A tryptophan on a surface loop is the landmark of this site on the lipid/polyisoprenoid-binding YceI-like domain-containing protein from Comamonas. The binder is a miniprotein of 64 residues with two helices. Every structure and binding outcome described here is computed rather than measured.

Target sequence: MQKAVCSLATLLATLCATAAHATSWELKPGGDNRLEFTATFEQTPITGVFKDFRVRFEFDPQKPDSNRLNVRIRISSADMANPDINQAIAGKDWFDFVRYPEAVFDAREILDAPGAAGYLARGTLLLKGLRQPLVLPFSWKPEERRMEGEFVTHRSIFNIGTGEWKSSNAVGDAVTVRFRVQLRELP

Starting binder: MKKKKKESKKEIKERLRKALRKILKILRRMLKRAKKGGNKEAIEIIKQAKIILFALMLIVDSAE

In silico complex, binder last:
Amino acid sequence: MQKAVCSLATLLATLCATAAHATSWELKPGGDNRLEFTATFEQTPITGVFKDFRVRFEFDPQKPDSNRLNVRIRISSADMANPDINQAIAGKDWFDFVRYPEAVFDAREILDAPGAAGYLARGTLLLKGLRQPLVLPFSWKPEERRMEGEFVTHRSIFNIGTGEWKSSNAVGDAVTVRFRVQLRELP
Amino acid sequence: MKKKKKESKKEIKERLRKALRKILKILRRMLKRAKKGGNKEAIEIIKQAKIILFALMLIVDSAE
Repeated sequence: MQKAVCSLATLLATLCATAAHATSWELKPGGDNRLEFTATFEQTPITGVFKDFRVRFEFDPQKPDSNRLNVRIRISSADMANPDINQAIAGKDWFDFVRYPEAVFDAREILDAPGAAGYLARGTLLLKGLRQPLVLPFSWKPEERRMEGEFVTHRSIFNIGTGEWKSSNAVGDAVTVRFRVQLRELP
Repeated sequence: MKKKKKESKKEIKERLRKALRKILKILRRMLKRAKKGGNKEAIEIIKQAKIILFALMLIVDSAE
């Protein structure tokens, strides 16, 4: 009777351990992490990266009400590989780093998107003080702990590139965002 | 008054913008020719020149 009870408790503890899997994730520091944006000047692509951002990801397909994707970006970490462009995008006509130091994507709804990127994060992007709806397609490979995605947004809906830059004649309105990140489990 | 009209900073800035747009038109023609001739090296050099021109246009726009 004691041996059977110990064996059952050991089996139950093993089943609990094997049934427990991570549902809370954050950006892995030093991982293969990249968040890039591509605009055009005279139809020539110009790509920048945000070097400093954070990811929080809550994902359990069996508990959709608990799902969340939150991304926080330090906008001053933008690097377009040109110091004069980097200085200019800090200004009020562009990102306005002083007034708007952080962009935030927050989604509390994650939907299946079969035949596409795998999932859709339905949320809002706060950028340059403007909050806009955004559906962010992404793939999630939990065995590799890898999230990837790509979407197109428009600088005009965030008032980025004002004055002479407001028209799309020189700098295109469409901005392609591509990302890949490695995540790590949270306790 | 002074013997001749002194150009304002705004007028100097606008002349610089016009000059940079003129250079842009030249780069557009050079790129069209390089693409027609299949000259991939020239295409890349002209793309780099466009990025430099963009930086210059940004500097002029932000200048006081």

The target's tryptophan, Trp165, forms a nonpolar patch with Phe41, Ile46, Ile85, Ala88, Trp94 and Val171, bordered by the acids Glu42, Asp84 and Glu164. The binder's second helix lies across the patch, while its first reaches Glu42 and Glu164 with arginines. Edited residues always belong to the binder, and the starting design is the initial running best.

The first round puts isoleucine in place of both Lys47 and Lys50, and predicted affinity falls far below the running best. On the second helix, Lys47 rests against the target's Thr44, while Lys50 hydrogen-bonds to Thr44 and the backbone of Glu42. The isoleucines touch the target's Phe41 and Glu42, but their side chains cannot form those bonds, and the binder shifts. Nonpolar character alone seems insufficient here.

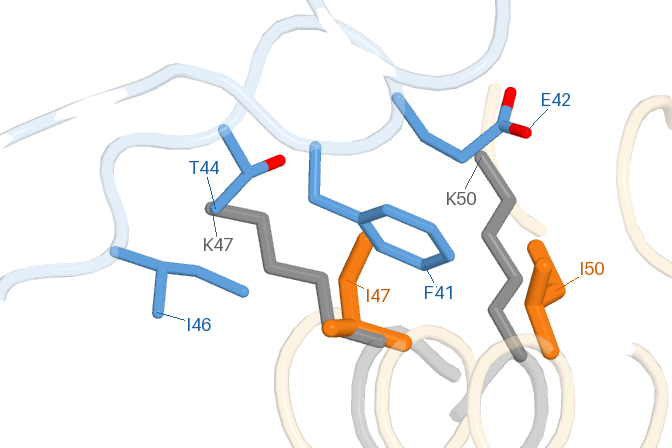
Isoleucines at 47 and 50 near the target's Phe41, Glu42, Thr44 and Ile46, with the old binder laid onto the new pose, old side chains gray, new ones orange and target residues blue. Each close-up shows one of several predicted models, with close polar atoms joined by dashes; the text follows the consensus of the predictions, so the two can differ.

With isoleucine in place of Leu58 and phenylalanine in place of Ile59, the predicted result is a loss relative to the running best. Position 58 still meets the target's Ile85, Ala88, Trp94 and Trp165, and position 59 still meets Asp84. The contacts do not explain the loss, though isoleucine, branched close to the backbone, may fit less comfortably than leucine.

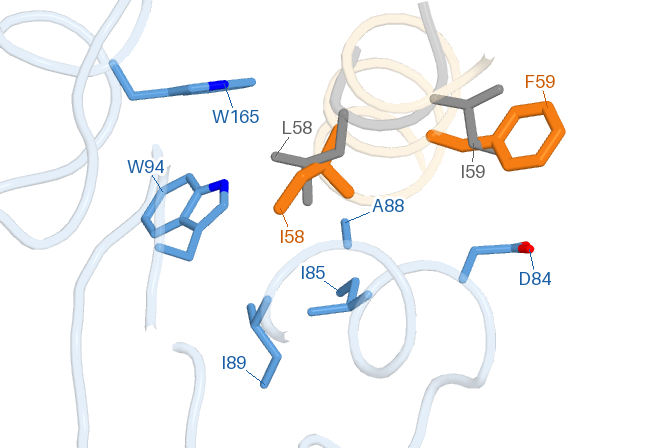
Isoleucine 58 and phenylalanine 59 with the target's Asp84, Ile85, Ala88, Trp94 and Trp165.

Against the running best, methionine in place of Lys50 and alanine in place of Asp61 are predicted to make a better binder. Methionine gives up the lysine's hydrogen bonds but lies along the target's Phe41, Glu42 and Thr44, which its flexible, unbranched chain may follow more easily than isoleucine. Asp61 hydrogen-bonds to the target's Trp165 but sits near the like charges of Asp93 and Glu164. Alanine still touches Trp165 and presumably relieves the repulsion. Either edit could supply the gain, and both are carried forward.

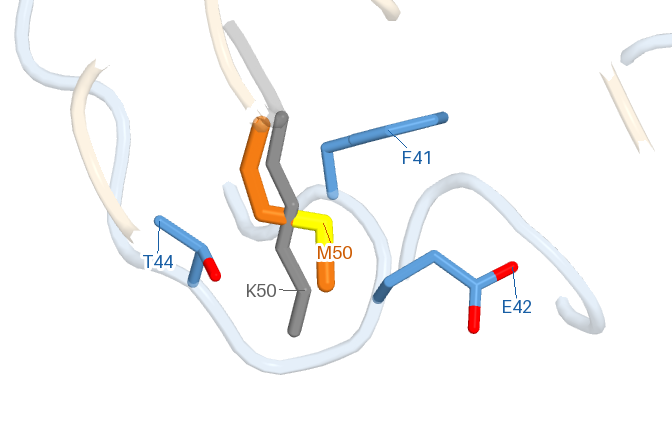
Methionine in place of Lys50, beside the target's Phe41, Glu42 and Thr44.

The next round brings methionine in place of Leu24 and tyrosine in place of Leu31, and predicted affinity is diminished versus the running best. Both lie on the first helix. Methionine keeps the leucine's contacts with the target's Phe41 and Glu42, and tyrosine settles against Thr44 and Pro45 where Leu31 only grazes Thr44. The added contact brings no net benefit, and the cause of the loss is unclear.

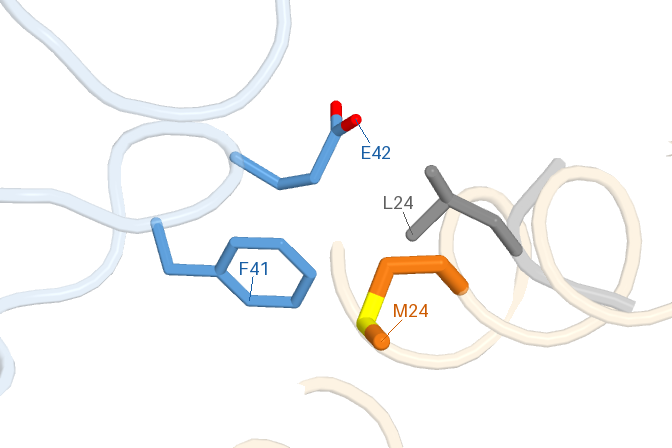
Methionine in place of Leu24, beside the target's Phe41 and Glu42.

For phenylalanine in place of Ile51 and lysine in place of Phe54, the prediction is a heavy loss relative to the running best. Ile51 normally rests on the target's Ile46, and Phe54 nestles among Phe41, Ile46, Ile85, Trp165 and Val171. The variant cannot be placed reliably on the target. Burying a charge among these nonpolar groups is a likely cause, though extra bulk at 51 may contribute.

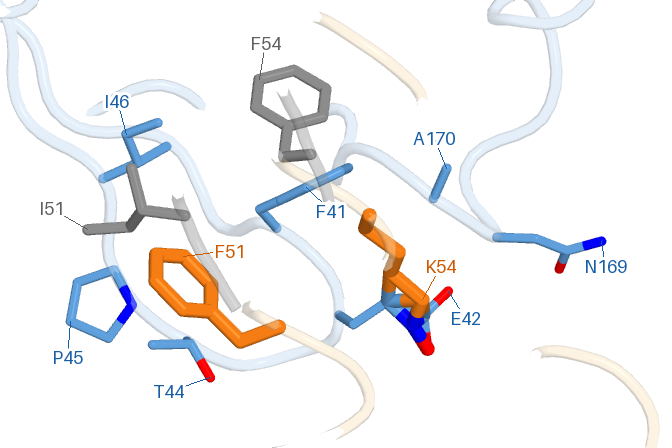
Phenylalanine 51 and lysine 54 with target residues including Phe41, Thr44 and Ile46.

Glycine in place of Arg21 and asparagine in place of Leu24 are predicted to leave binding about level with the running best. By now Arg21 only brushes the target's Glu164, so glycine has little to lose. Asparagine trades the leucine's contact with Phe41 for a hydrogen bond to Glu42, suggesting that this edge accepts a polar group. Neither edit is kept.

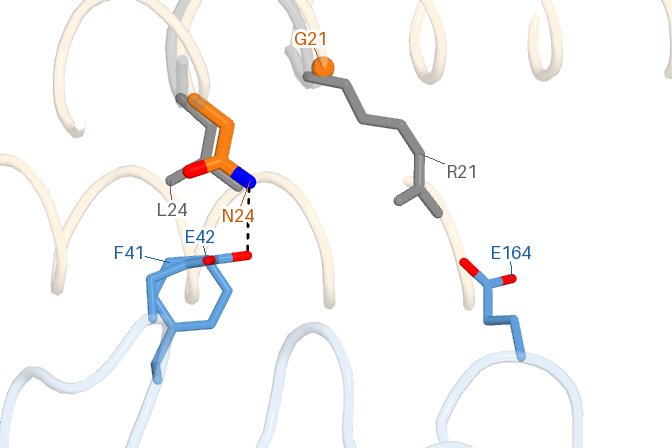
Glycine 21 and asparagine 24 with the target's Phe41, Glu42 and Glu164.

With lysine in place of Arg28 and tyrosine in place of Phe54, predicted affinity is greatly diminished versus the running best. No dependable pose emerges. Lysine retains the charge that pairs Arg28 with the target's Glu42, whereas tyrosine brings a hydroxyl into nonpolar surroundings. The tyrosine is the likelier culprit, although this round cannot separate the two.

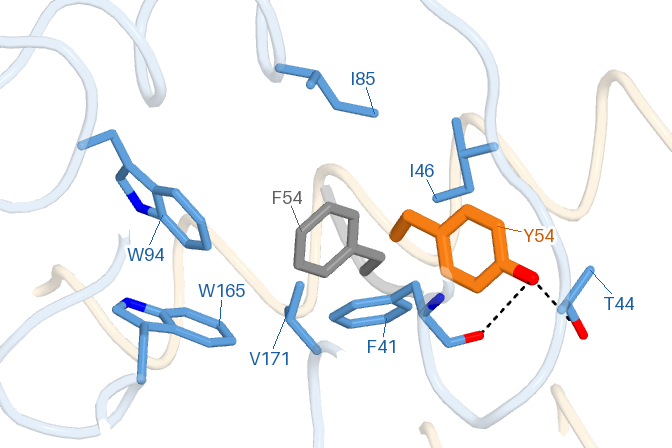
Tyrosine in place of Phe54, among the target's Phe41, Ile46, Ile85, Trp94, Trp165 and Val171.

Isoleucine in place of Leu24 and tryptophan in place of Ala55 bring a large predicted loss relative to the running best. Position 24 keeps its partners. Tryptophan touches the target's Ile85 as alanine does, but the binder's Phe54 loses Ile85 and its Leu58 loses Ala88. The large ring seems to prop the second helix away from the patch.

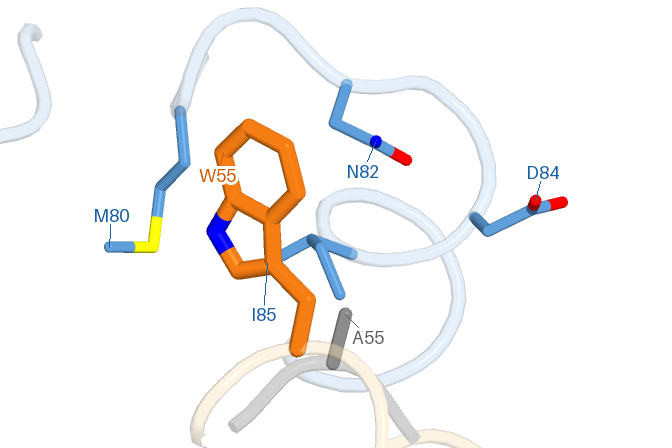
Tryptophan in place of Ala55, near the target's Met80, Asn82, Asp84 and Ile85.

Against the running best, tyrosine in place of Phe54 and valine in place of Leu58 are expected to make a much poorer binder. The pose shifts, and the tyrosine hydrogen-bonds to the target's Glu42 while losing Ile46, Ile85 and Val171. The shorter valine keeps only Trp165 of the leucine's partners. A new polar bond appears to be poor compensation for so much lost nonpolar packing.

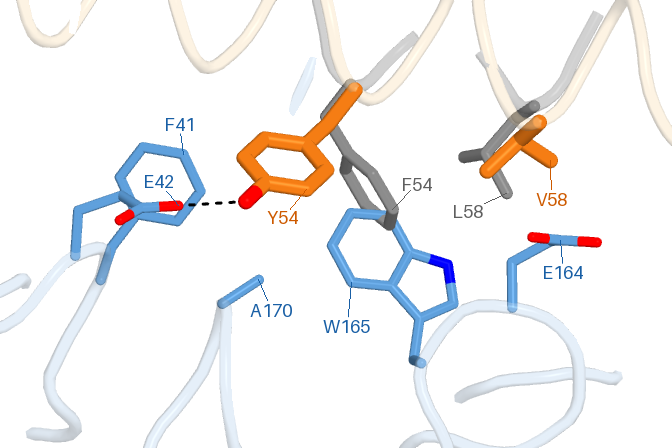
Tyrosine 54 and valine 58 near the target's Phe41, Glu42 and Trp165, with the old binder laid onto the new pose.

With histidine in place of Arg17 and glutamine in place of Arg21, predicted affinity is roughly retained from the running best. The salt bridge from Arg17 to the target's Glu164 disappears, and neither new residue holds a steady contact. That ion pair probably adds little, as is common where water competes for charges. The edits are set aside.

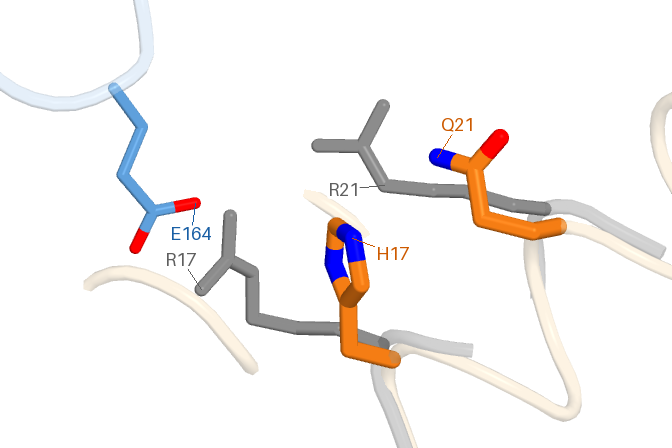
Histidine 17 and glutamine 21 with the target's Glu164.

For tyrosine in place of Arg28 and serine in place of Lys47, the computed result is near parity with the running best. Tyrosine exchanges the salt bridge to the target's Glu42 for a hydrogen bond and packing with Gln43, while serine scarcely reaches Thr44. Neither positive charge seems essential, which strengthens the suspicion that tyrosine at 54 drove the earlier loss. The running best stands.

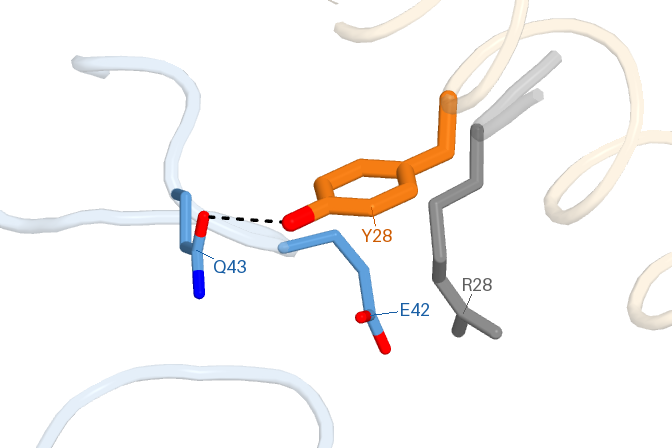
Tyrosine in place of Arg28, beside the target's Glu42 and Gln43.

Leucine in place of Ala55 and isoleucine in place of Met57 are predicted to leave the binder far poorer than the running best. Originally Ala55 lies against the target's Ile85 and Met57 against Phe41, but the variant finds no trustworthy pose. Crowding at 55 would agree with the tryptophan result, though branching at 57 could also be responsible.

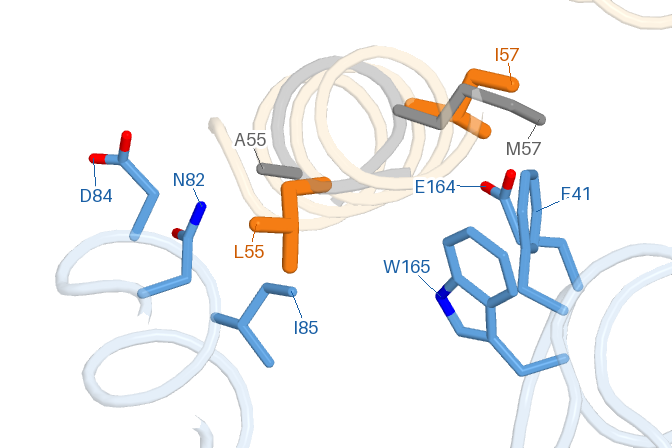
Leucine 55 and isoleucine 57, laid onto the earlier design's pose, with the target's Phe41, Asn82, Asp84, Ile85 and Trp165.

With glycine in place of Ala55 and asparagine in place of Glu64, predicted affinity improves over the running best. Glycine only skims the target's Asn82, Asp84 and Ile85, while the binder's Phe54 gains Trp94 and its Ile59 gains Gln87. Removing the methyl group may let the helix seat more closely. Terminal position 64 has no steady contact either way, but shedding its negative charge could also help near this acidic site. Both edits are carried forward.

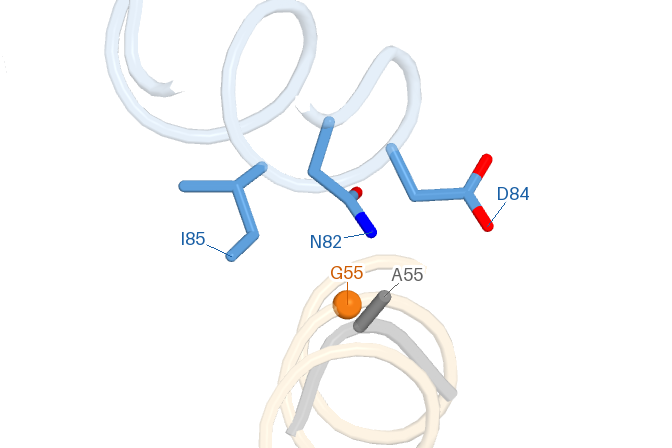
Glycine in place of Ala55, facing the target's Asn82, Asp84 and Ile85.

Phenylalanine in place of Leu56 and valine in place of Ala61 give a steep predicted loss relative to the running best. Position 56 hardly touches the target's Asp84 before or after, while valine adds Glu164 to the alanine's contact with Trp165. A branched nonpolar group may sit badly against that loop, but the contacts leave the size of the loss unexplained.

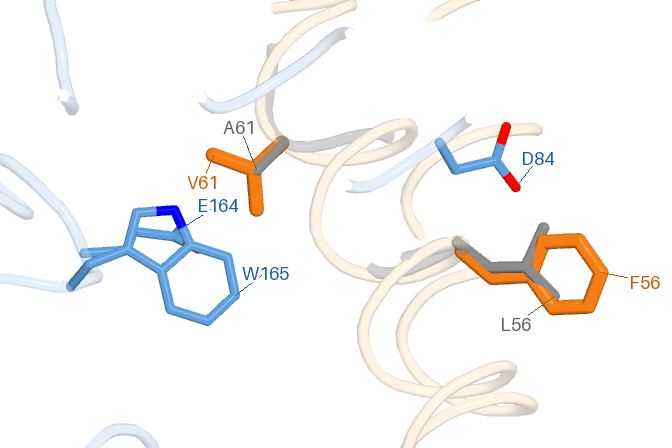
Phenylalanine 56 and valine 61 with the target's Asp84, Glu164 and Trp165.

Against the running best, leucine in place of Met1 and threonine in place of Ile26 are predicted to leave binding essentially unchanged. Neither position, at the chain's start or in the first helix, steadily contacts the target before or after, and the edits are not kept.

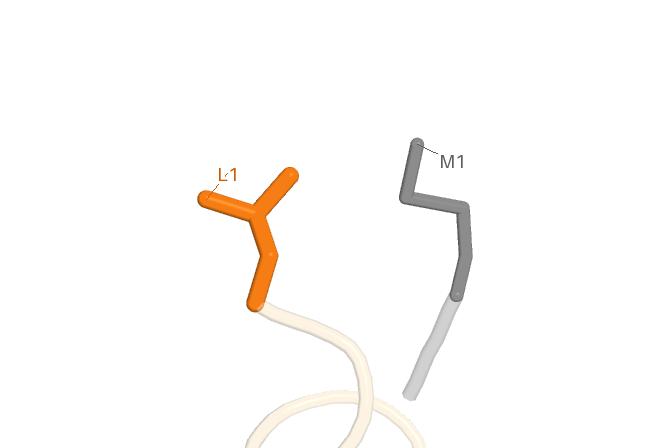
Leucine in place of Met1, with the old binder laid onto the new pose and no target residue close enough to draw.

The best design overall carries Met50, Gly55, Ala61 and Asn64. It is predicted to bind far better than the starting design, with a confidently modelled interface.

Final binder: MKKKKKESKKEIKERLRKALRKILKILRRMLKRAKKGGNKEAIEIIKQAMIILFGLMLIVASAN

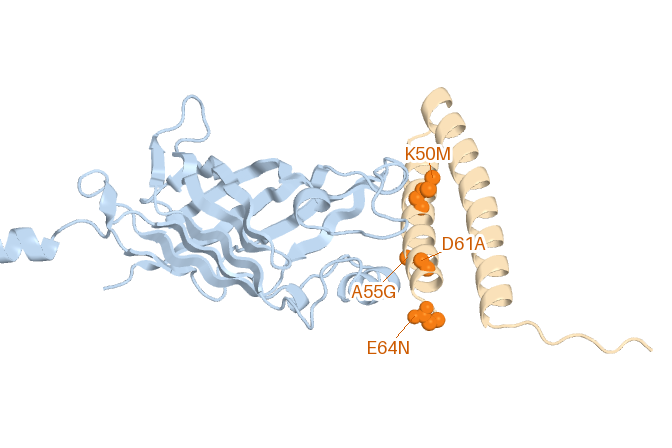
The final complex, with the target pale blue, the binder pale orange and side chains that differ from the start as orange spheres.

The predictions favor a second helix seated closely on the target's nonpolar patch. Phe54 and Leu58 carry the interface around the target's Ile85, Trp94 and Trp165, supported by Ile51 against Ile46 and by flexible methionines at 50 and 57 against Phe41. Position 55 appears to need minimal bulk, and position 61 a small, uncharged side chain. Positions 17, 21, 28 and 47 can give up their charges at little predicted cost. Since the edits come in pairs, individual effects remain inferences, but the features to avoid are a charge or hydroxyl at 54, a large group at 55, and side chains that branch next to the backbone at 50, 57, 58 or 61.